Recognition of the regulatory protein MunI by an antibody Fv

The surface of MunI covered by this antibody fragment comprised two helices, the short loop between them and a further loop beyond. One helix presented acidic side chains beside a phenylalanine, while the other offered small polar groups and a lysine. The target was the regulatory protein MunI from Capnocytophaga, or possibly one domain of it. All structures and binding effects described here are model predictions, and experiments might show otherwise.

Target sequence: MNYLTKIKKIRLEKKISQEDIAFQLGISQSAYAKIETGKQKLSAEQLIKISKILSIDLKELSDSSS

Starting Fv: VH: QVQLKESGPGLVAPSQSLSITCTVSGFSLTKYQVHWVRQPPGKGLEWLGVIFTRGRTAYNSALMSRLSINRDNSKSQVFLKLNSLQTDDTAIYYCARPLSDEIDALAYWGQGTLVTVSA VL: DIQMTQSPASLSASVGETVTITCRASENIYDFLAWYQHKQGKSPQLLVYNADNLAEGVPSRFSGSGSGTQFSLKINSLQPEDFGSYYCQHDLSIVHTFGGGTKLEIK

Structure prediction before any mutation:
């Protein structure tokens, strides 16, 4: 299971734009767009921040991967 | 058709404030960012700042104490204000839009407006 | 802030020659690099985005390459309309930075 697909789904359900997340991460919208498609590496720090922004339980993302 | 057009005062005295209006058409300010860039005579391009689709802003750190960007979405206008003008604020000022909502490279530019800061 | 160092500052070349302009970032910007052409009296024009993607309507004699901290813009078979200034710009972070520019003069 691709956890980035789950992140994208939750972001869209909550009607949060890539720009909004990118702003909170301090990166450009294009940088976040590439992270979400897997074309740009996602750091553990960024994953933690994204989970807080989207109110995602990190355990839920890890469990769906396995 | 995406278009941007700057309108500014032309000549401004030192210590005063500069106000430039960017009027856009062919896209919504709620869907695309607008960036500001200037070029002083004989010098390179300088990025000034951006207004995001939800109205947040970010600025060039060297200018952020003097610079503000605002907008009026219903009039399709973005405003640049630069306070405490100096003669080296003389430049051609541009507004620009990214290529898309996923690619930040500035693909659409206004024609630019010359602002001269002189006594 | 990420610094962009562009070289050379100026360059003279003849029509038909191939030229290369370089840009170096102070830290890894992956492929978040754009190239612009700016002729006096005109608006800047996007040439390349994401390091190596040619923008719509730009002649194929232009090409971009590089990643990380080292980037190049190459102009094959230089034409008279190619004179002017060229700028790189990173767009990895919210704050964007231009390189210092390269003035290309046609002999």
């Amino acid at each position: 299971m691709n956890y980035l697909t789950k992140i994208k789904k939750i972001r869209l359900e909550k009607k949060i734009s890539q720009e909004d997340i990118a702003f909170q991460l301090g990166i450009s919208q294009s940088a976040y767009a590439k992270i979400e498609t897997g074309k740009q590496k996602l750091s553990a720090e960024q994953l933690i921040k994204i989970s807080k922004i989207l109110s995602i339980d990190l355990k839920e993302l890890s469990d769906s991967s396995s | 058709q995406v278009q941007l057009k700057e309108s500014g005062p032309g000549l401004v005295a030192p210590s005063q404030s500069l106000s430039i209006t960017c009027t856009v058409s062919g896209f919504s300010l709620t869907k695309y960012q607008v960036h500001w860039v200037r070029q002083p005579p004989g010098k390179g391009l300088e990025w000034l700042g951006v207004i995001f689709t939800r109205g947040r802003t970010a600025y060039n750190s060297a200018l952020m104490s003097r610079l503000s960007i605002n907008r009026d979405n219903s009039k399709s206008q973005v405003f640049l204000k630069l306070n405490s003008l100096q003669t080296d604020d003389t430049a051609i000022y541009y507004c620009a839009r990214p290529l898309s909502d996923e690619i930040d490279a500035l693909a659409y530019w206004g024609q630019g407006t010359l602002v001269t800061v002189s006594a | 802030d990420i610094q962009m160092t562009q070289s050379p500052a100026s360059l003279s070349a003849s029509v038909g020659e191939t030229v290369t302009i370089t840009c170096r970032a102070s830290e890894n910007i992956y492929d978040f690099l754009a190239w612009y052409q700016h002729k006096q009296g005109k608006s800047p024009q996007l040439l390349v985005y994401n390091a190596d993607n040619l923008a719509e309507g730009v002649p194929s004699r232009f090409s971009g390459s590089g990643s990380g901290t080292q980037f190049s813009l190459k102009i094959n078979s230089l034409q008279p309309e190619d004179f002017g200034s060229y700028y790189c710009q990173h767009d990895l972070s919210i704050v964007h930075t231009f390189g210092g520019g390269t003035k290309l003069e046609i002999k």

Residues are numbered sequentially along each chain, not by an antibody numbering scheme. Binder residues are marked heavy or light, and unmarked residues belong to the target. In the starting complex, heavy CDR2 lay against E19, D20 and F23, heavy CDR3 met S28 to S30, light CDR3 followed the loop from G26 to S28, and light CDR1 reached K34 and Q40. This design was the first reference, the best so far, on which each variant was built and against which it was judged.

In the computational screen, heavy Q33→R + heavy R56→W was predicted to weaken binding. Heavy Q33 had hydrogen-bonded to E19, and heavy R56 had formed a salt bridge with D20 while resting against F23. Tryptophan cannot pair charges in that way, but the variant had no reliable binding orientation, so neither mutation could be singled out.

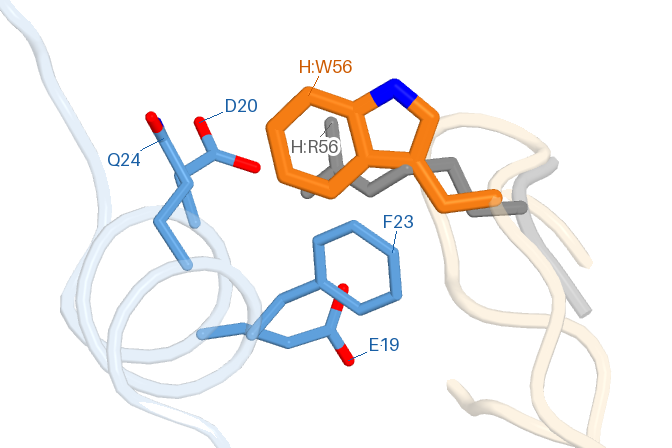
Heavy R56→W near target E19, D20, F23 and Q24, with the old side chain in gray, the new one in orange and target residues in blue. In every panel, a dashed line is a polar contact in that particular model; the text counts only contacts that most of the models share.

According to the prediction, light D31→K + light L92→S made the binder worse at holding the target. The first mutation put a positive charge where light D31 had paired with K34, which may have caused repulsion. The second shrank a residue that had bonded to S28 through its backbone. The complex was too uncertain for new contacts to be read.

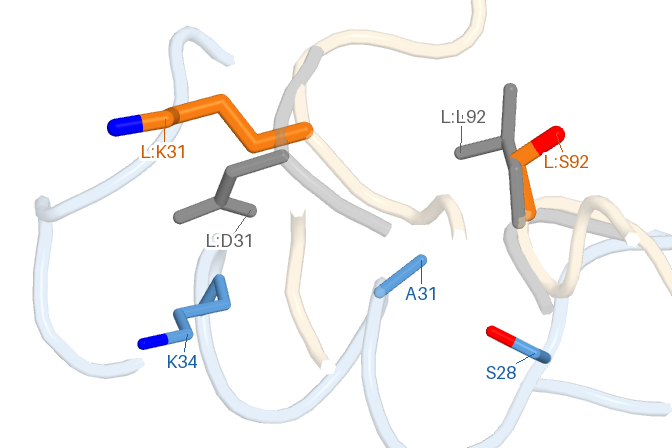
Light L92→S and light D31→K with target S28, A31 and K34.

Relative to the reference, heavy R56→K + heavy D104→T + light Y30→R greatly weakened the predicted association. Lysine kept the positive charge that had faced D20, but threonine removed the carboxylate of heavy D104, which had hydrogen-bonded along S28, Q29 and S30. Light Y30 had lain against Q40. Losing the carboxylate was a plausible cause, although no dependable structure emerged to support it.

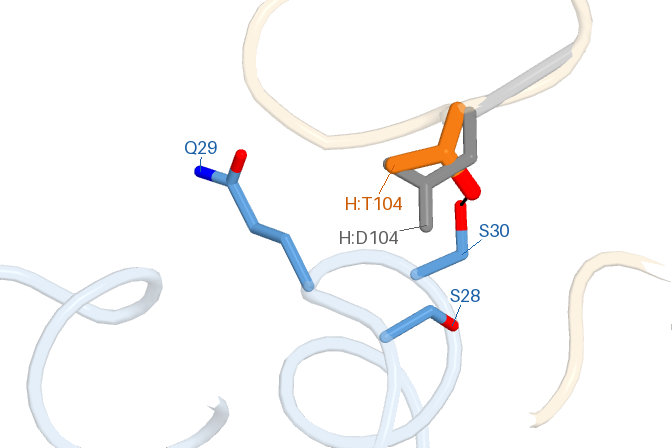
Heavy D104→T beside target S28, Q29 and S30.

Were the binder to take on heavy I103→W + light L92→S, the expected result would be a large loss of binding. Heavy I103 had only grazed S30, and a bulky indole may have been hard to accommodate there. Serine at light 92 had now appeared in two weaker variants, but never alone, and the placement of the binder was again unresolved.

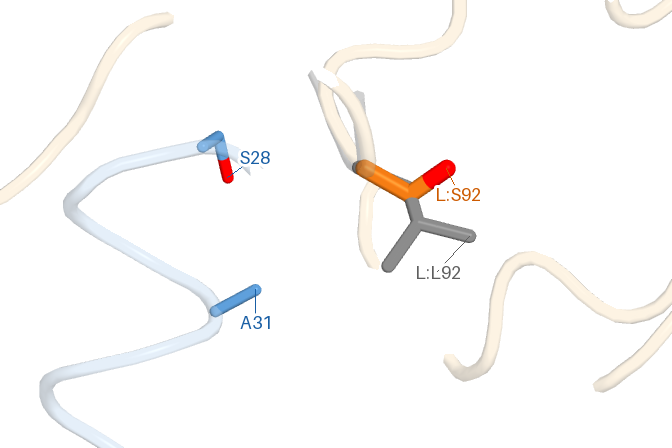
Light L92→S with target S28 and A31.

In the screen, heavy T53→Q + heavy R56→H + heavy D104→Y + light N50→F was predicted to weaken binding severely. These mutations altered the hydrogen-bonding partner of E19, the salt bridge to D20 and the carboxylate facing S28 to S30, and added a ring where light N50 had brushed K34. Disturbing so many polar contacts together was probably costly, but the model could not settle on a complex.

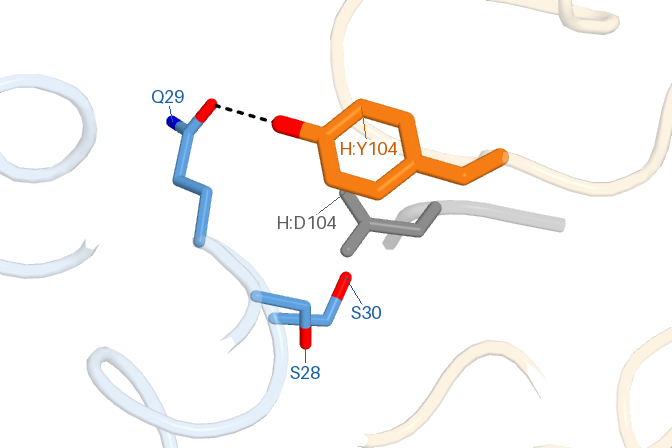
Heavy D104→Y beside target S28, Q29 and S30.

By the prediction, heavy F52→W + light F32→N + light L92→F made the binder far better at holding the target. Heavy W52 kept the packing on E19 and F23 and extended it to A22. Light N32 exchanged packing on S30, A31 and K34 for hydrogen bonds to K34 and Q40, and light N50 also gained a bond to K34. Light F92 retained a backbone bond with S28 and laid its ring on I27 and A31. Heavy D104 lost its bonds to Q29, while the backbone of heavy D101 gained one. Larger rings on nonpolar patches and an amide among polar groups both seemed well matched, though their shares could not be separated. This variant became the reference.

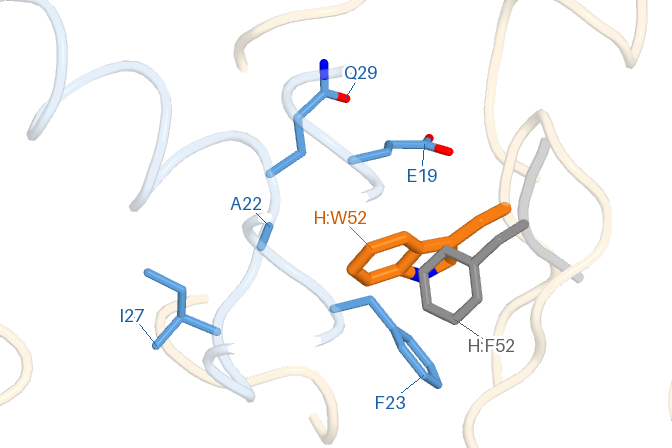
Heavy F52→W with target E19, A22, F23, I27 and Q29.

Compared with that reference, light Y30→A + light I94→L left the predicted association about the same. Light A30 still touched Q40, suggesting that the contact did not require a ring. Light L94 packed on F23 and G26, without the isoleucine's contact with I27 or its backbone bond to G26. Neither mutation was kept.

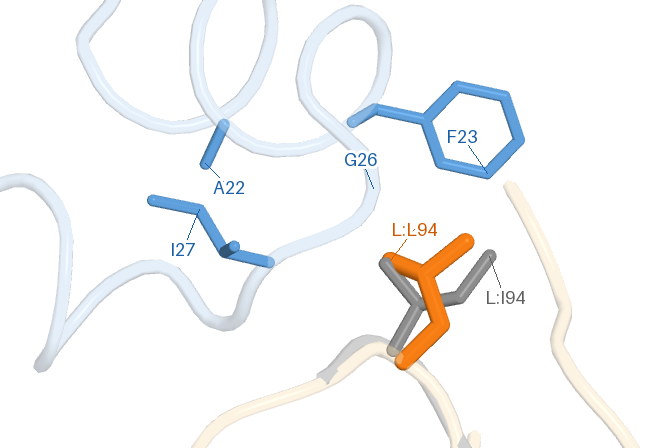
Light I94→L with target A22, F23, G26 and I27.

With heavy R56→Y + heavy I103→T, the modelled result was an improvement in binding. Heavy Y56 gave up the salt bridge but hydrogen-bonded to D20 and packed across E19, D20 and F23, while neighbouring heavy R54 gained contacts with E19. Heavy T103, like its predecessor, scarcely reached S30. The contacts pointed to the tyrosine, whose ring and hydroxyl suit a patch that is both aromatic and acidic, but it was not tested alone. Both mutations entered the reference.

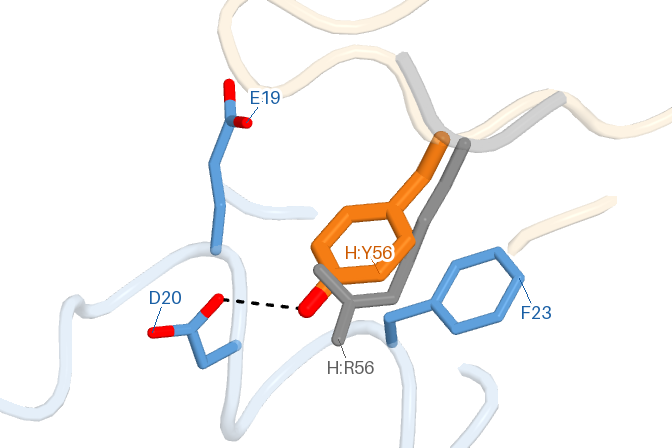
Heavy R56→Y with target E19, D20 and F23.

The screen predicted that heavy T30→S + heavy D104→E + light D31→Q + light I94→R would strengthen binding. Heavy D104 had by then retained only a backbone bond to S30. Glutamate, one carbon longer, packed on S28 and S30 and added bonds to the backbone of Q29 and S30 and to the S30 side chain. Light R94 kept the contacts with F23 and G26 and added a hydrogen bond to the F23 backbone. Light Q31 surrendered the salt bridge with K34, and heavy 30 made no lasting contact in either form. The extra reach of glutamate and arginine may have outweighed the lost ion pair. All four mutations were carried forward.

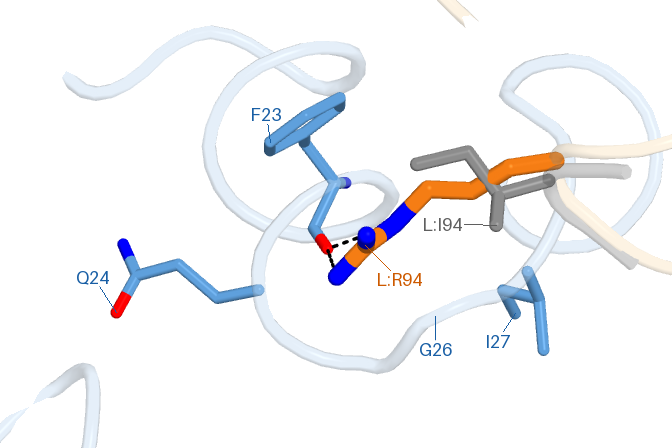
Light I94→R with target F23, Q24, G26 and I27.

According to the model, heavy Q33→L + heavy W52→Y + heavy Y56→N + light S93→L made the binder much worse at holding the target. Heavy Y52 no longer reached A22 or S28, and heavy N56 touched only F23, losing the packing on E19 and D20 and the bond to D20. Heavy R54 also lost contact with S17. Both leucines stayed as peripheral as the residues they replaced, so the smaller side chains in heavy CDR2 were the likelier cause.

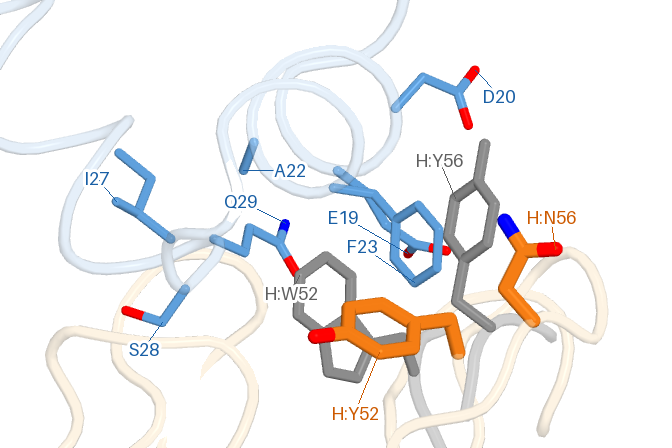
Heavy W52→Y and heavy Y56→N with target E19, D20, A22, F23 and I27 to Q29.

Against the same reference, heavy R54→N + heavy E102→S + light D91→S weakened the predicted association. Heavy N54 bonded to E19 but lacked the arginine's contacts with S17 and its salt bridge to D20. Heavy S102 lost the salt bridge that the glutamate had made with K39. Light S91 preserved the backbone bond to S28, which suggested that the two missing ion pairs mattered more.

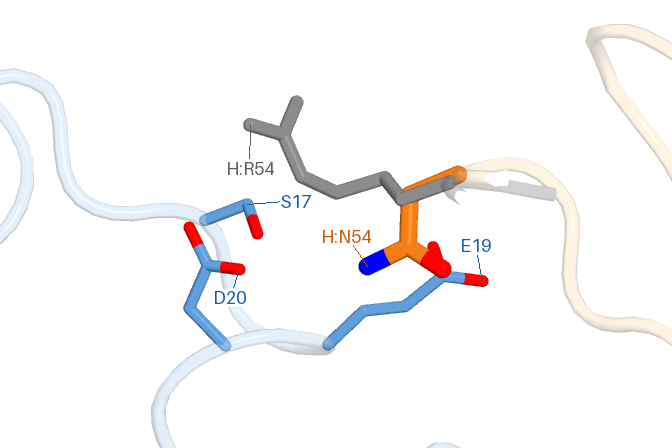
Heavy R54→N with target S17, E19 and D20.

Were the binder to adopt heavy T53→D + light Y30→H, a loss of binding would be expected. Heavy T53 had packed on E19 and hydrogen-bonded to it through both backbone and side chain. Aspartate replaced these contacts with a negative charge close to E19. Since light H30 still lay against Q40, repulsion between the carboxylates was the more probable explanation.

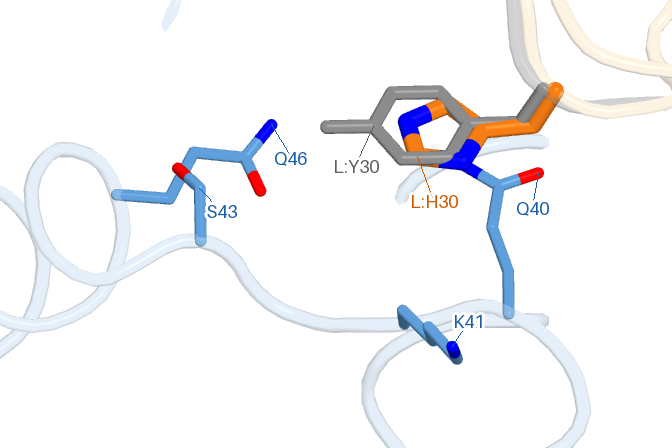
Light Y30→H with target Q40, K41, S43 and Q46.

In the screen, heavy W52→N + heavy T57→Y + light F92→Y + light R94→F was predicted to weaken binding sharply. Heavy N52 packed only on E19, giving up A22, F23 and S28, and heavy Y57 found no stable partner. Light F94 touched F23, G26 and I27 but made neither of the arginine's hydrogen bonds. Light Y92 kept the phenylalanine's contacts and added a bond to Q46, so any benefit there was apparently overwhelmed by the losses elsewhere.

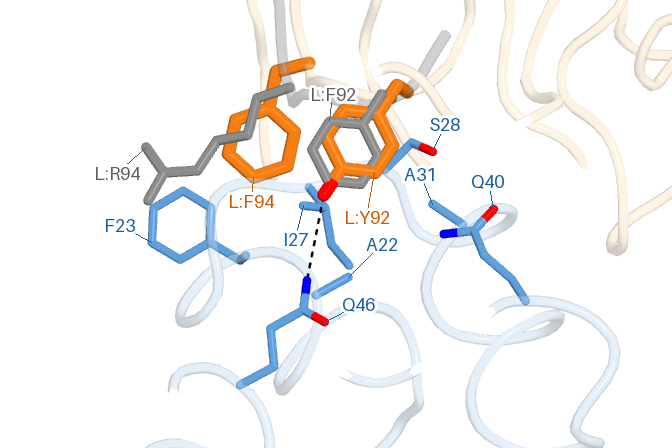
Light F92→Y and light R94→F with target A22, F23, I27, S28, A31, Q40 and Q46.

By the prediction, heavy L99→E + heavy A105→G made the binder no better or worse at holding the target. Neither CDR3 position had a persistent contact before or after mutation. Backbone bonds from heavy E104 to S30 and from light F92 to S28 disappeared without evident cost, and the reference stood.

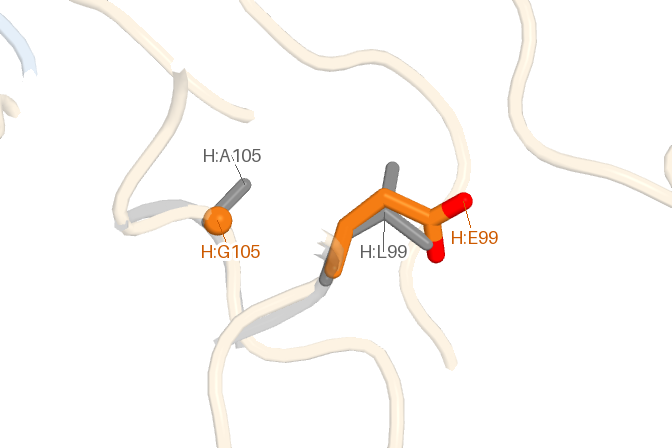
Heavy L99→E and heavy A105→G, with no target residue close enough to be drawn.

Relative to the reference, heavy W52→Y + heavy R54→K + heavy Y56→R + light S93→P greatly weakened the modelled association. Heavy K54 and heavy R56 both formed salt bridges with D20, and light P93 made a backbone bond with S28. However, heavy Y52 packed only on E19, the lysine missed S17 and E19, and heavy E102 lost its pairing with K39. Added positive charge apparently could not replace the broad coverage of tryptophan, arginine and tyrosine.

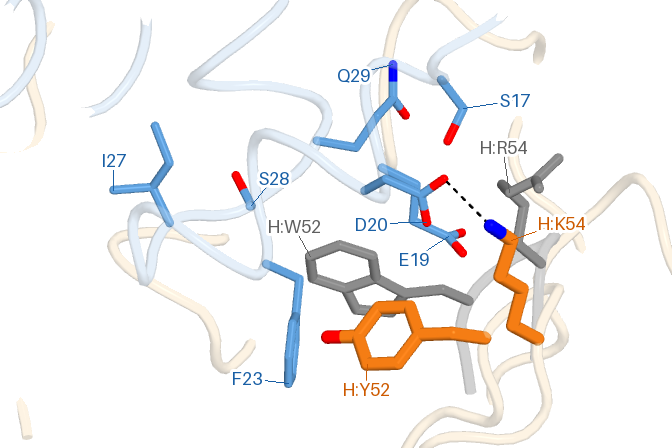
Heavy R54→K and heavy W52→Y with target S17, E19, D20, F23 and I27 to Q29.

Were the binder to carry heavy L99→E + light S93→Y, essentially no change in binding would be expected. Heavy E99 again had no steady contact. Light Y93 packed on I27, which the serine had only skimmed, while heavy T53 lost its packing on E19. The added contact brought no net gain, and the mutations were not retained.

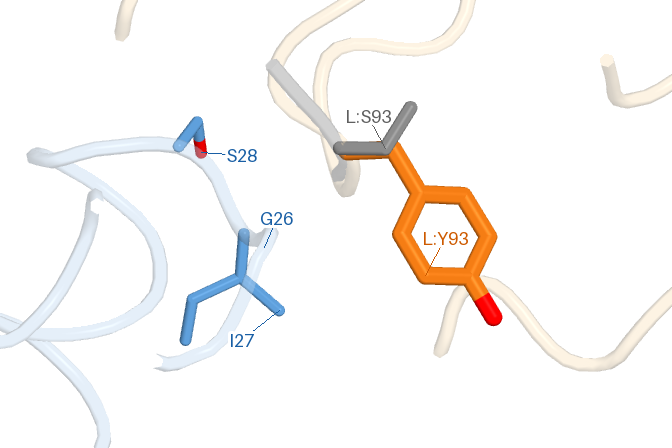
Light S93→Y with target G26, I27 and S28.

The best design was therefore the reference formed by the ninth variant. It carried heavy T30→S + F52→W + R56→Y + I103→T + D104→E and light D31→Q + F32→N + L92→F + I94→R. Its interface was modelled with confidence, and it was predicted to bind far better than the starting Fv.

Final Fv: VH: QVQLKESGPGLVAPSQSLSITCTVSGFSLSKYQVHWVRQPPGKGLEWLGVIWTRGYTAYNSALMSRLSINRDNSKSQVFLKLNSLQTDDTAIYYCARPLSDETEALAYWGQGTLVTVSA VL: DIQMTQSPASLSASVGETVTITCRASENIYQNLAWYQHKQGKSPQLLVYNADNLAEGVPSRFSGSGSGTQFSLKINSLQPEDFGSYYCQHDFSRVHTFGGGTKLEIK

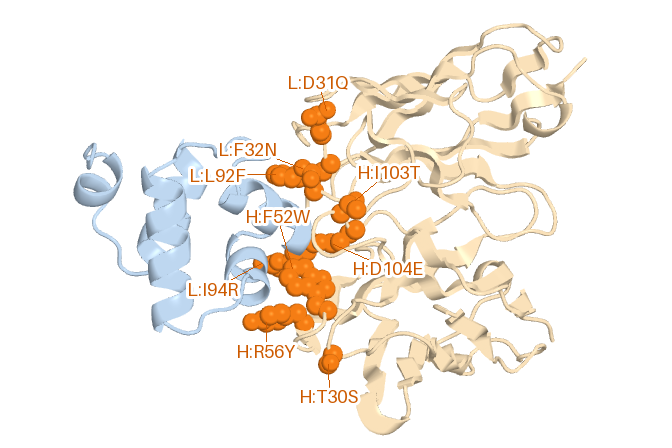
The whole final complex, with the target in pale blue, the binder in pale orange and side chains that differ from the start as orange spheres.

The predictions favored broad coverage of the E19, D20 and F23 face, with tryptophan at heavy 52, threonine at heavy 53 to bond with E19, arginine at heavy 54 to span S17 to D20, and tyrosine at heavy 56. Along G26 to A31 they favored an aromatic ring at light 92, arginine at light 94 and glutamate at heavy 104, combining packing with hydrogen bonds to the target backbone. At the basic edge, they favored asparagine at light 32 for K34 and Q40, and glutamate at heavy 102 for K39. Light 30 and heavy 99 appeared tolerant of change. Because mutations came in groups, these preferences remain inferences. The features to avoid, as far as the predictions went, were smaller side chains in place of heavy W52, R54 or Y56, loss of the carboxylate at heavy 104, and like charges placed next to E19 or K34.